Mutating a minibinder against a ribonuclease P protein

The target was the protein component of ribonuclease P from an Opitutae bacterium: MRLRKSWEFKSVKKKGVKHMGSNFWLQIAFDNEDKQIPKLGIITSRRFGNAVNRNKSKRLIREIFRKNIKSFPMGSKSVFIPKPKMLLKSFKSIEREILAAVSNTISK

The starting design was a 75-residue minibinder: MSFEEEFEERKEEVTDFLLFYALDEEGSYSESEMREDVYDLAQDMFDKLYPEFEPNSSDLSEVANRVVELYKEQQ

Here is the predicted structure of the unmutated complex.
Amino acid sequence: MRLRKSWEFKSVKKKGVKHMGSNFWLQIAFDNEDKQIPKLGIITSRRFGNAVNRNKSKRLIREIFRKNIKSFPMGSKSVFIPKPKMLLKSFKSIEREILAAVSNTISK
Amino acid sequence: MSFEEEFEERKEEVTDFLLFYALDEEGSYSESEMREDVYDLAQDMFDKLYPEFEPNSSDLSEVANRVVELYKEQQ
């Protein structure tokens, strides 16, 4: 019994909802309360670049999130880690990738 | 599940995510650079995803050391 619970616990831990894209990493987590509006977090690695570019990446993701909030699951927290190459892409290109990532995560 | 069991589960979840991050990171990545980067990212992830937990420096070092250890095992 204890060994089985330990095994199941370890298996559940590996079922995290992750996306590894060409322009960002994404982790989606869910709160216990299913009525909360979607929340956004953005984390930039010190390897990303200078502060101006880190702020540009955050602004881009915030705008896409705000525009598309209905596509994000209720009760979710979505944390992005942008990649520097994201700033070389158009708004629409990044928007499309984010929405695809969220859609794939929900379907799982 | 107790508060402390949930905290341990969240540390493992953060560890697993940051391992995927480290394995996918482009370019050279010394062990010390990885540990430092992952330490800071783990702190930020807890702040953004799990603000009800307040990991101390020992907790964050544990996560970072574990990511580095697992990364080396997959080389």

All structures here were computed, and every effect on binding came from a computational score rather than an experiment.

The binder laid two helices across the target's strands. From the first helix, Phe17, Tyr21 and Asp24 gathered around target Trp25. From the second, Asp44, Lys48 and Leu49 covered target Gln27, Gly41, Ile43 and Val79. Acidic side chains in the second helix and the connecting loop paired with Arg46 and Arg47 on a target loop. Each new design was made from the current lead, the best design up to that point, and compared with it. All mutations were in the binder.

1. Aspartate 37, hydrogen-bonded to target Ser45, was changed to tyrosine, and leucine 49, resting on target Gln27 and Val79, to glutamine. The calculation strongly disfavored this design, and it was dropped. It could not be placed reliably on the target. Crowding at a polar site or the loss of a nonpolar contact may have been responsible.

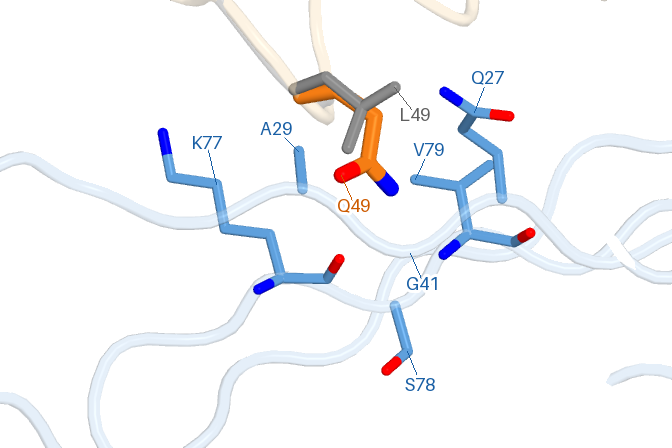
Leucine 49 to glutamine, overlaid on the earlier pose near target Gln27 and Val79, with the old side chain gray, the new one orange and target residues blue. Each close-up shows one of several predicted models, with close polar atoms joined by dashes; only those that persist from model to model count as bonds in the text.

2. Leucine 41, which lay against target Ser45, was mutated to phenylalanine, and lysine 48, which covered target Gly41 and Ile43, to asparagine. This was a far poorer predicted binder, with no dependable binding geometry. The ring may have been too bulky, or asparagine too short to replace lysine's hydrocarbon stem.

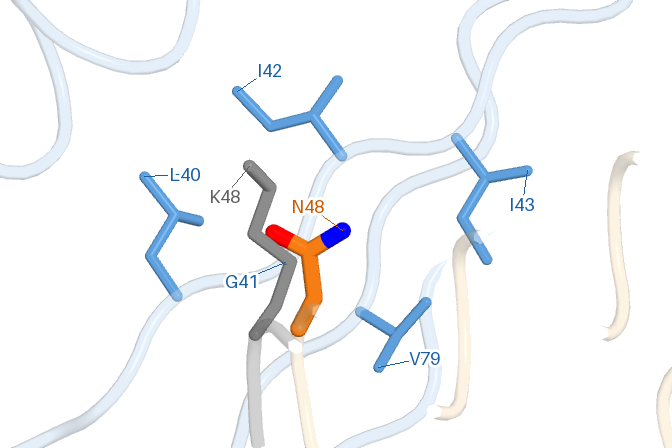
Lysine 48 to asparagine, beside target Gly41, Ile43 and Val79.

3. The single mutation was phenylalanine 20 to glutamine, in the first helix, where the ring only grazed target Lys18, Met20 and Trp25. The design was superior by the score and became the current lead. Gln20 settled against target Lys18 and Met20, while binder Phe17 gained contact with target Met20, and binder Met45 with target Gln27. A flexible polar side chain probably fitted beside the lysine more easily than a rigid ring.

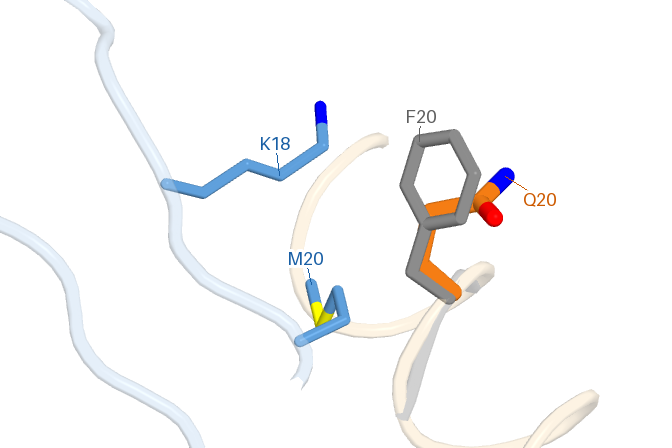
Phenylalanine 20 to glutamine near target Lys18 and Met20, with the old binder overlaid on the new pose.

4. This design combined phenylalanine 17 to leucine with proline 51 to tryptophan. Phe17 had touched target Lys18, Met20, Trp25, Leu26, Gln27 and Ile81, and the Pro51 backbone had hydrogen-bonded to target Arg4. The calculation disfavored the pair. Trp51 kept that bond and lay against target Arg4, Asp31 and Lys77, but Leu17 reached only Lys18 and Trp25. The added loop contacts apparently could not make up for thinner coverage of the strands.

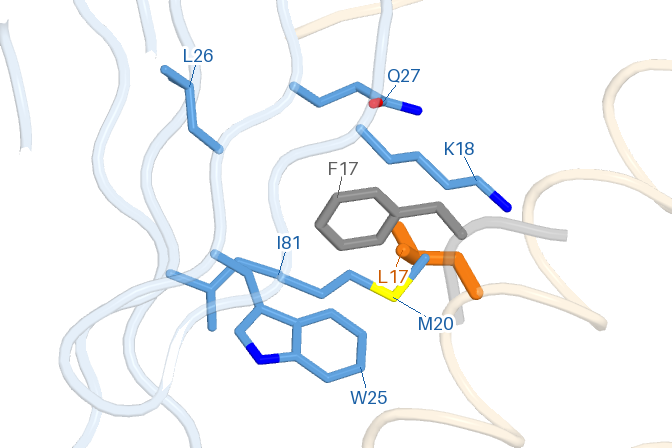
Phenylalanine 17 to leucine, among target Lys18, Met20, Trp25, Gln27 and Ile81.

5. Aspartate 37 to glutamate lengthened the partner of target Ser45, while glutamate 54 to glycine removed a loop side chain that touched target Arg2 and formed a salt bridge with Arg4. The result was a better predicted binder, and both mutations were carried forward. Glu37 kept the Ser45 hydrogen bond and added a salt bridge to target Arg47, whereas Gly54 made no lasting contact. The longer reach of the acid plausibly helped, though neither mutation was tested alone.

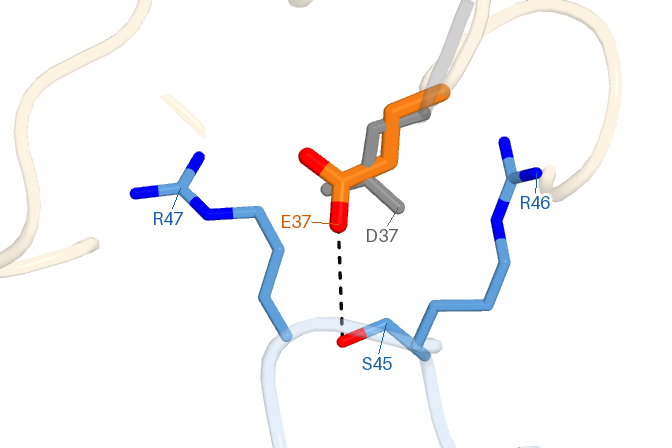
Aspartate 37 to glutamate, beside target Ser45, Arg46 and Arg47.

6. Glutamate 36, in light contact with target Arg46, was changed to alanine, and leucine 49, seated on target Gln27, Lys77 and Val79, to valine. The design was far inferior by the score, and its placement was uncertain. Valine may have been too short for that patch, and losing a negative charge near the arginine could also have mattered.

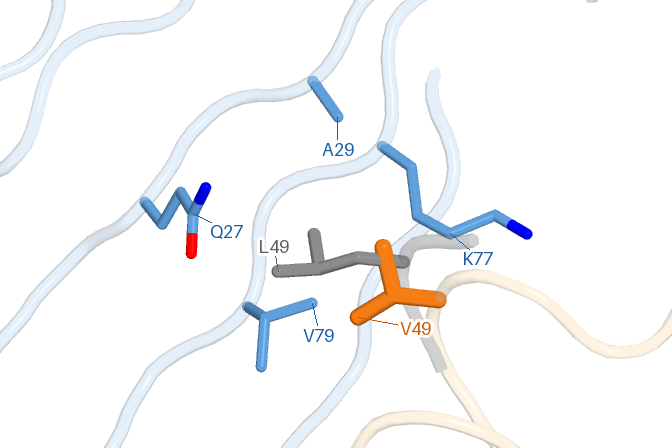
Leucine 49 to valine, near target Gln27, Ala29, Lys77 and Val79.

7. Serine 28, a loop residue whose backbone hydrogen-bonded to target Arg47, was mutated to glycine. This was a much poorer predicted binder. Gly28 only brushed Arg47, and binder Asp24 lost its hydrogen bond to target Trp25. Glycine gives a backbone more freedom, so it may have loosened the loop: even a backbone bond can depend on the side chain.

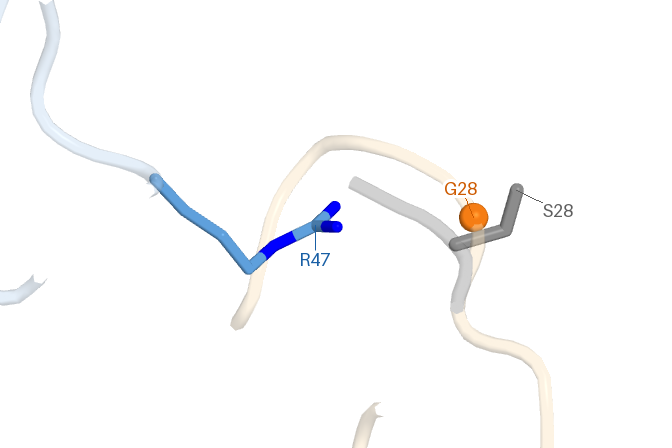
Serine 28 to glycine, next to target Arg47.

8. Glutamate 13 to methionine altered a first-helix residue that lay against target Lys15 and Gly16 and hydrogen-bonded to the Gly16 backbone. The calculation heavily disfavored it. Met13 retained only the Lys15 contact, and binder Tyr50 and Glu52 lost their links to target Gly16 and Lys14, respectively. Methionine is a weak hydrogen-bond partner and probably could not secure this target loop.

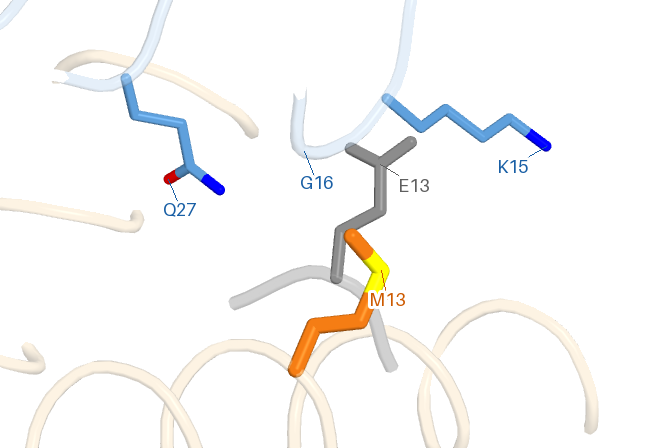
Glutamate 13 to methionine, near target Lys15, Gly16 and Gln27.

9. Aspartate 24 was changed to leucine. The aspartate had leaned on target Trp25, hydrogen-bonded to it and formed a salt bridge with target Lys83. By the score, the design was far inferior. Leu24 still touched Trp25 but made neither polar interaction, which suggested that nonpolar contact alone was insufficient here. Tryptophan offers a hydrogen-bond donor as well as a greasy face.

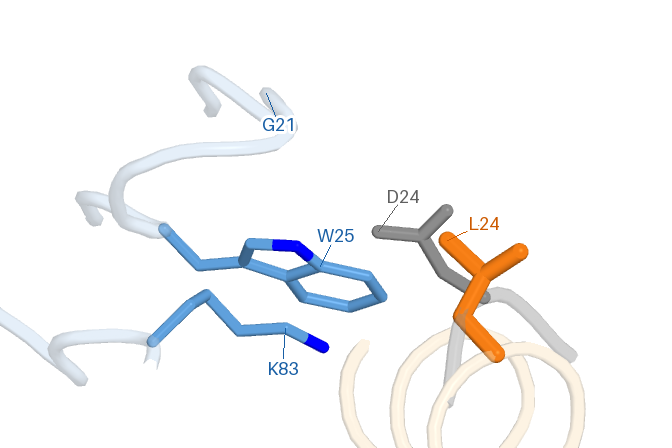
Aspartate 24 to leucine, beside target Gly21, Trp25 and Lys83.

10. Glutamate 25, at the fringe of target Trp25 and Arg47, was mutated to proline, and leucine 49, on target Gln27, Lys77 and Val79, to asparagine. The outcome was a far poorer predicted binder, without a trustworthy pose. Proline could have distorted the loop, and a short polar amide probably matched Val79 badly.

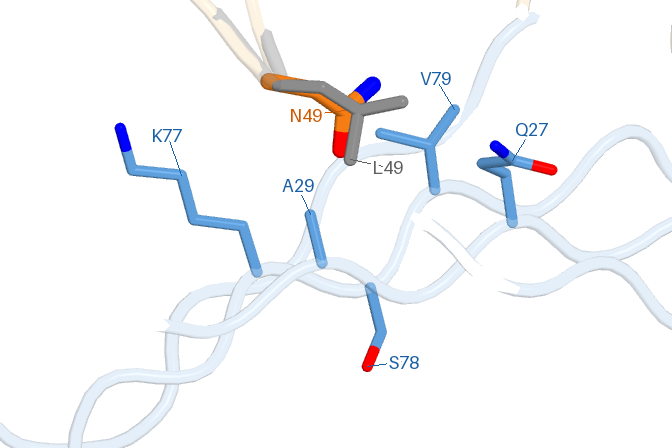
Leucine 49 to asparagine, overlaid on the earlier pose near target Gln27, Lys77 and Val79.

11. Glycine 27 to tyrosine was paired with leucine 49 to isoleucine. The glycine had scarcely met target Arg47, while the leucine spanned target Gln27, Lys77 and Val79. The design was strongly disfavored by the calculation. Tyr27 lay against Arg47, but Ile49 missed Lys77, and binder Asp24 lost its hydrogen bond to target Trp25. Either a bulky residue in the loop or isoleucine's branching near the backbone might have disturbed the fit.

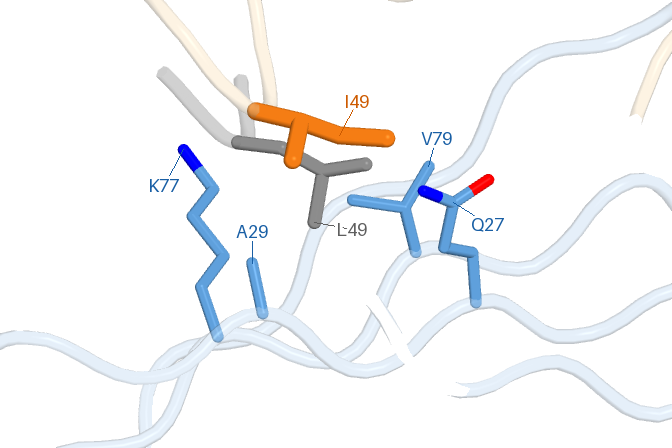
Leucine 49 to isoleucine, near target Gln27, Ala29, Lys77 and Val79.

12. Glutamate 52 to arginine reversed the charge of a loop residue that formed a salt bridge with target Lys14. This was a poorer predicted binder. Arg52 found no stable partner, and binder Glu13 lost its hold on target Lys15 and Gly16. Repulsion from this lysine-rich stretch was a likely cause.

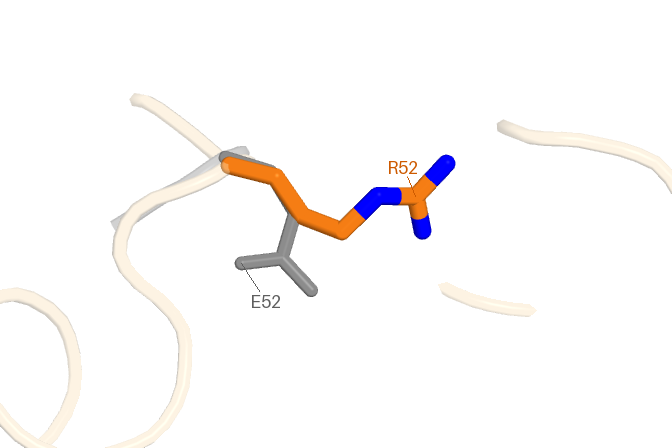
Glutamate 52 to arginine, with the old binder overlaid on the new pose and no target residue near enough to draw.

13. The first helix received two mutations, glutamate 6 to glutamine and tyrosine 21 to methionine. Glu6 had skimmed target Lys14, and Tyr21 had rested on target Trp25 and Ile81. The calculation strongly favored this design, which became the current lead. Met21 kept both partners, Gln6 lightly touched target Phe9 and Lys13, and binder Leu49 gained target Ala29, although binder Tyr50 and Glu52 lost their bonds to target Gly16 and Lys14. Flexible methionine may have fitted the nonpolar patch better, but the contacts did not explain so large a gain, and neither mutation could be credited alone.

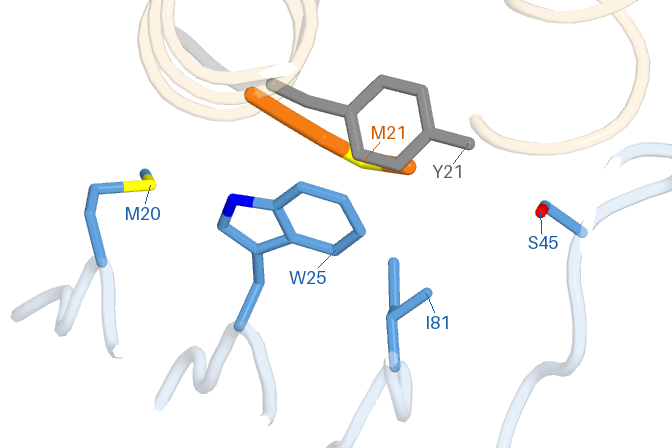
Tyrosine 21 to methionine, among target Met20, Trp25, Ser45 and Ile81.

14. Leucine 41, marginally in contact with target Ile43, was changed to glutamine, and lysine 48, lying across target Gly41, Ile43 and Val79, to leucine. The design was inferior by the score. Leu48 kept the same partners and Gln41 remained peripheral, so the local contacts gave little explanation. Elsewhere, binder Glu25 gained contacts while Gln20, Glu37 and Leu49 lost some, perhaps reflecting a less suitable seating.

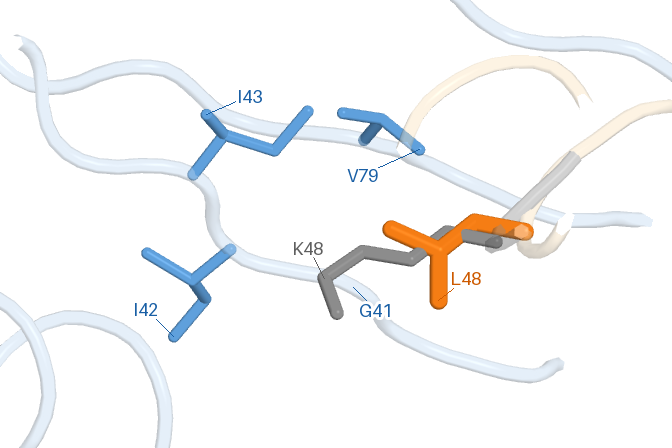
Lysine 48 to leucine, beside target Gly41, Ile43 and Val79.

15. In the connecting loop, glutamate 26, which grazed target Lys85, was mutated to alanine, and tyrosine 29, which lay against target Arg47, to glutamate. The calculation disfavored the result. Ala26 had no persistent contact. Binder Glu29 and Glu37 both formed salt bridges with Arg47, but binder Ser28 lost its backbone bond to that arginine, and Asp40 its salt bridge to target Arg46. The new charge pairs seemed to come at the expense of existing interactions.

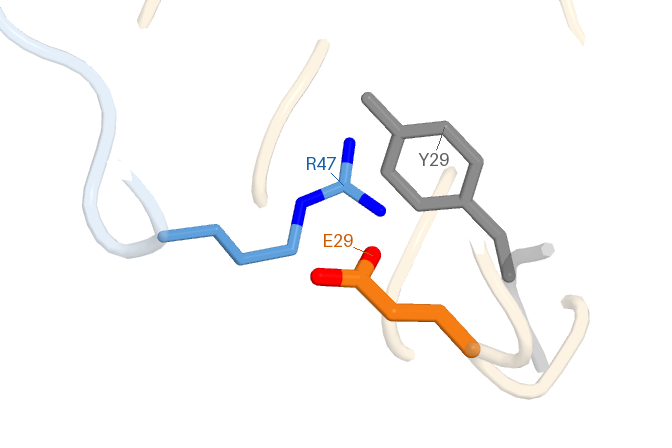
Tyrosine 29 to glutamate, next to target Arg47.

16. Aspartate 24, the partner of target Trp25 and Lys83, was changed to phenylalanine, and glutamate 26, just within reach of target Lys85, to glutamine. This was a much poorer predicted binder. The pose shifted, with Phe24 against target Gly21 and Trp25 and Gln26 making no steady contact. Binder Glu25 took over the Lys83 salt bridge, but binder Met21 left target Ile81. As with leucine at position 24, losing the aspartate's polar bonds was a likely cost.

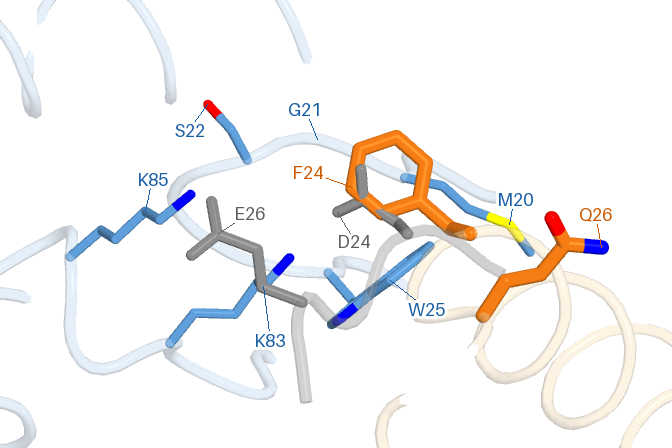
Aspartate 24 to phenylalanine and glutamate 26 to glutamine, near target Gly21, Trp25, Lys83 and Lys85.

17. Glutamate 25, now in a salt bridge with target Arg47, was mutated to glutamine, and methionine 45, touching target Gln27, to leucine. The design was about equal by the score, and the current lead was retained. Gln25 only brushed target Trp25 and Arg47, while Leu45 met target Ile43 and Val79. New nonpolar contact may have offset the lost charge pair, or neither mattered much.

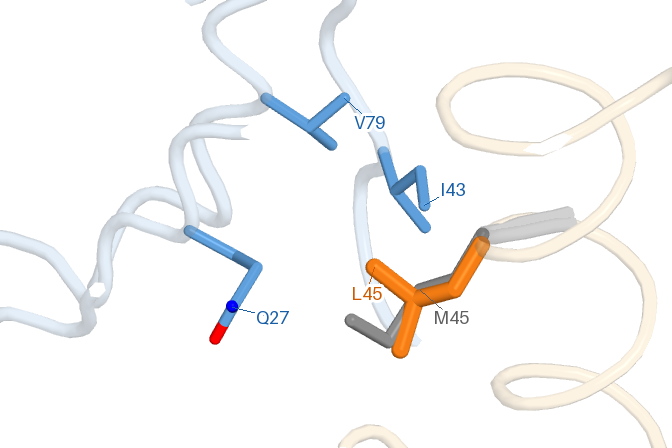
Methionine 45 to leucine, among target Gln27, Ile43 and Val79.

18. Methionine 1, which had no consistent target contact, was changed to threonine, and glutamate 13, hydrogen-bonded to the backbone of target Gly16, to asparagine. The calculation disfavored this design. Thr1 also stayed free, Asn13 made only glancing contacts with target Lys15, Gly16, Lys18 and Gln27, and binder Leu49 lost target Ala29. Asparagine was probably too short to keep the backbone bond, though its effect was not isolated.

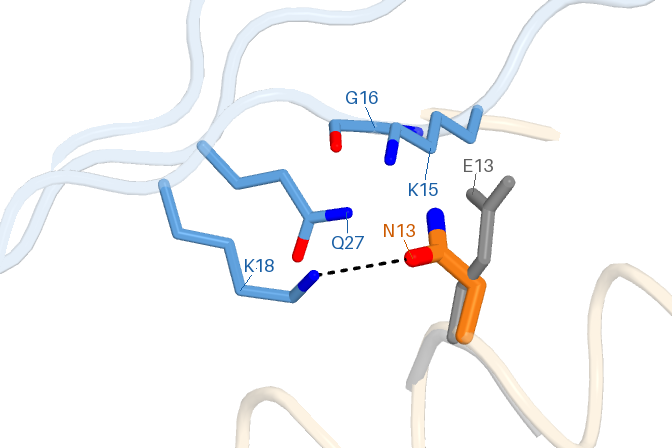
Glutamate 13 to asparagine, near target Lys15, Gly16, Lys18 and Gln27.

The best overall was design 13, a far better predicted binder than the start, with a confidently modelled interface. It carried glutamate 6 to glutamine, phenylalanine 20 to glutamine, tyrosine 21 to methionine, aspartate 37 to glutamate and glutamate 54 to glycine.

Its sequence was: MSFEEQFEERKEEVTDFLLQMALDEEGSYSESEMREEVYDLAQDMFDKLYPEFGPNSSDLSEVANRVVELYKEQQ

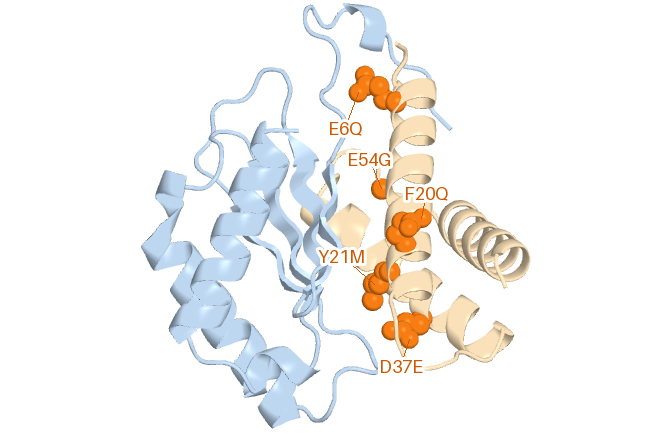
The final complex, with the target pale blue, the binder pale orange and side chains that differ from the start as orange spheres.

Against this target, the predictions favored nonpolar coverage of the strands, bordered by well-placed polar groups. The broad ring of binder Phe17 and the flexible Met21 covered target Trp25 and Ile81, while binder Lys48 and Leu49 covered the area around target Val79. Every replacement of Leu49 fared much worse, though each came with another mutation. At position 20, glutamine was preferred to phenylalanine.

Around that center, the calculations favored glutamate at 13 to reach the target Gly16 backbone, and aspartate at 24 to engage target Trp25 and Lys83. In the models, target Arg46 and Arg47 were best met by acids at binder positions 36, 37 and 40, together with the Ser28 backbone and the Tyr29 ring. The predictions argued against hydrophobic replacements at 13 or 24, glycine at 28 and a positive charge at 52, and they did not reliably reward new contacts that displaced existing ones.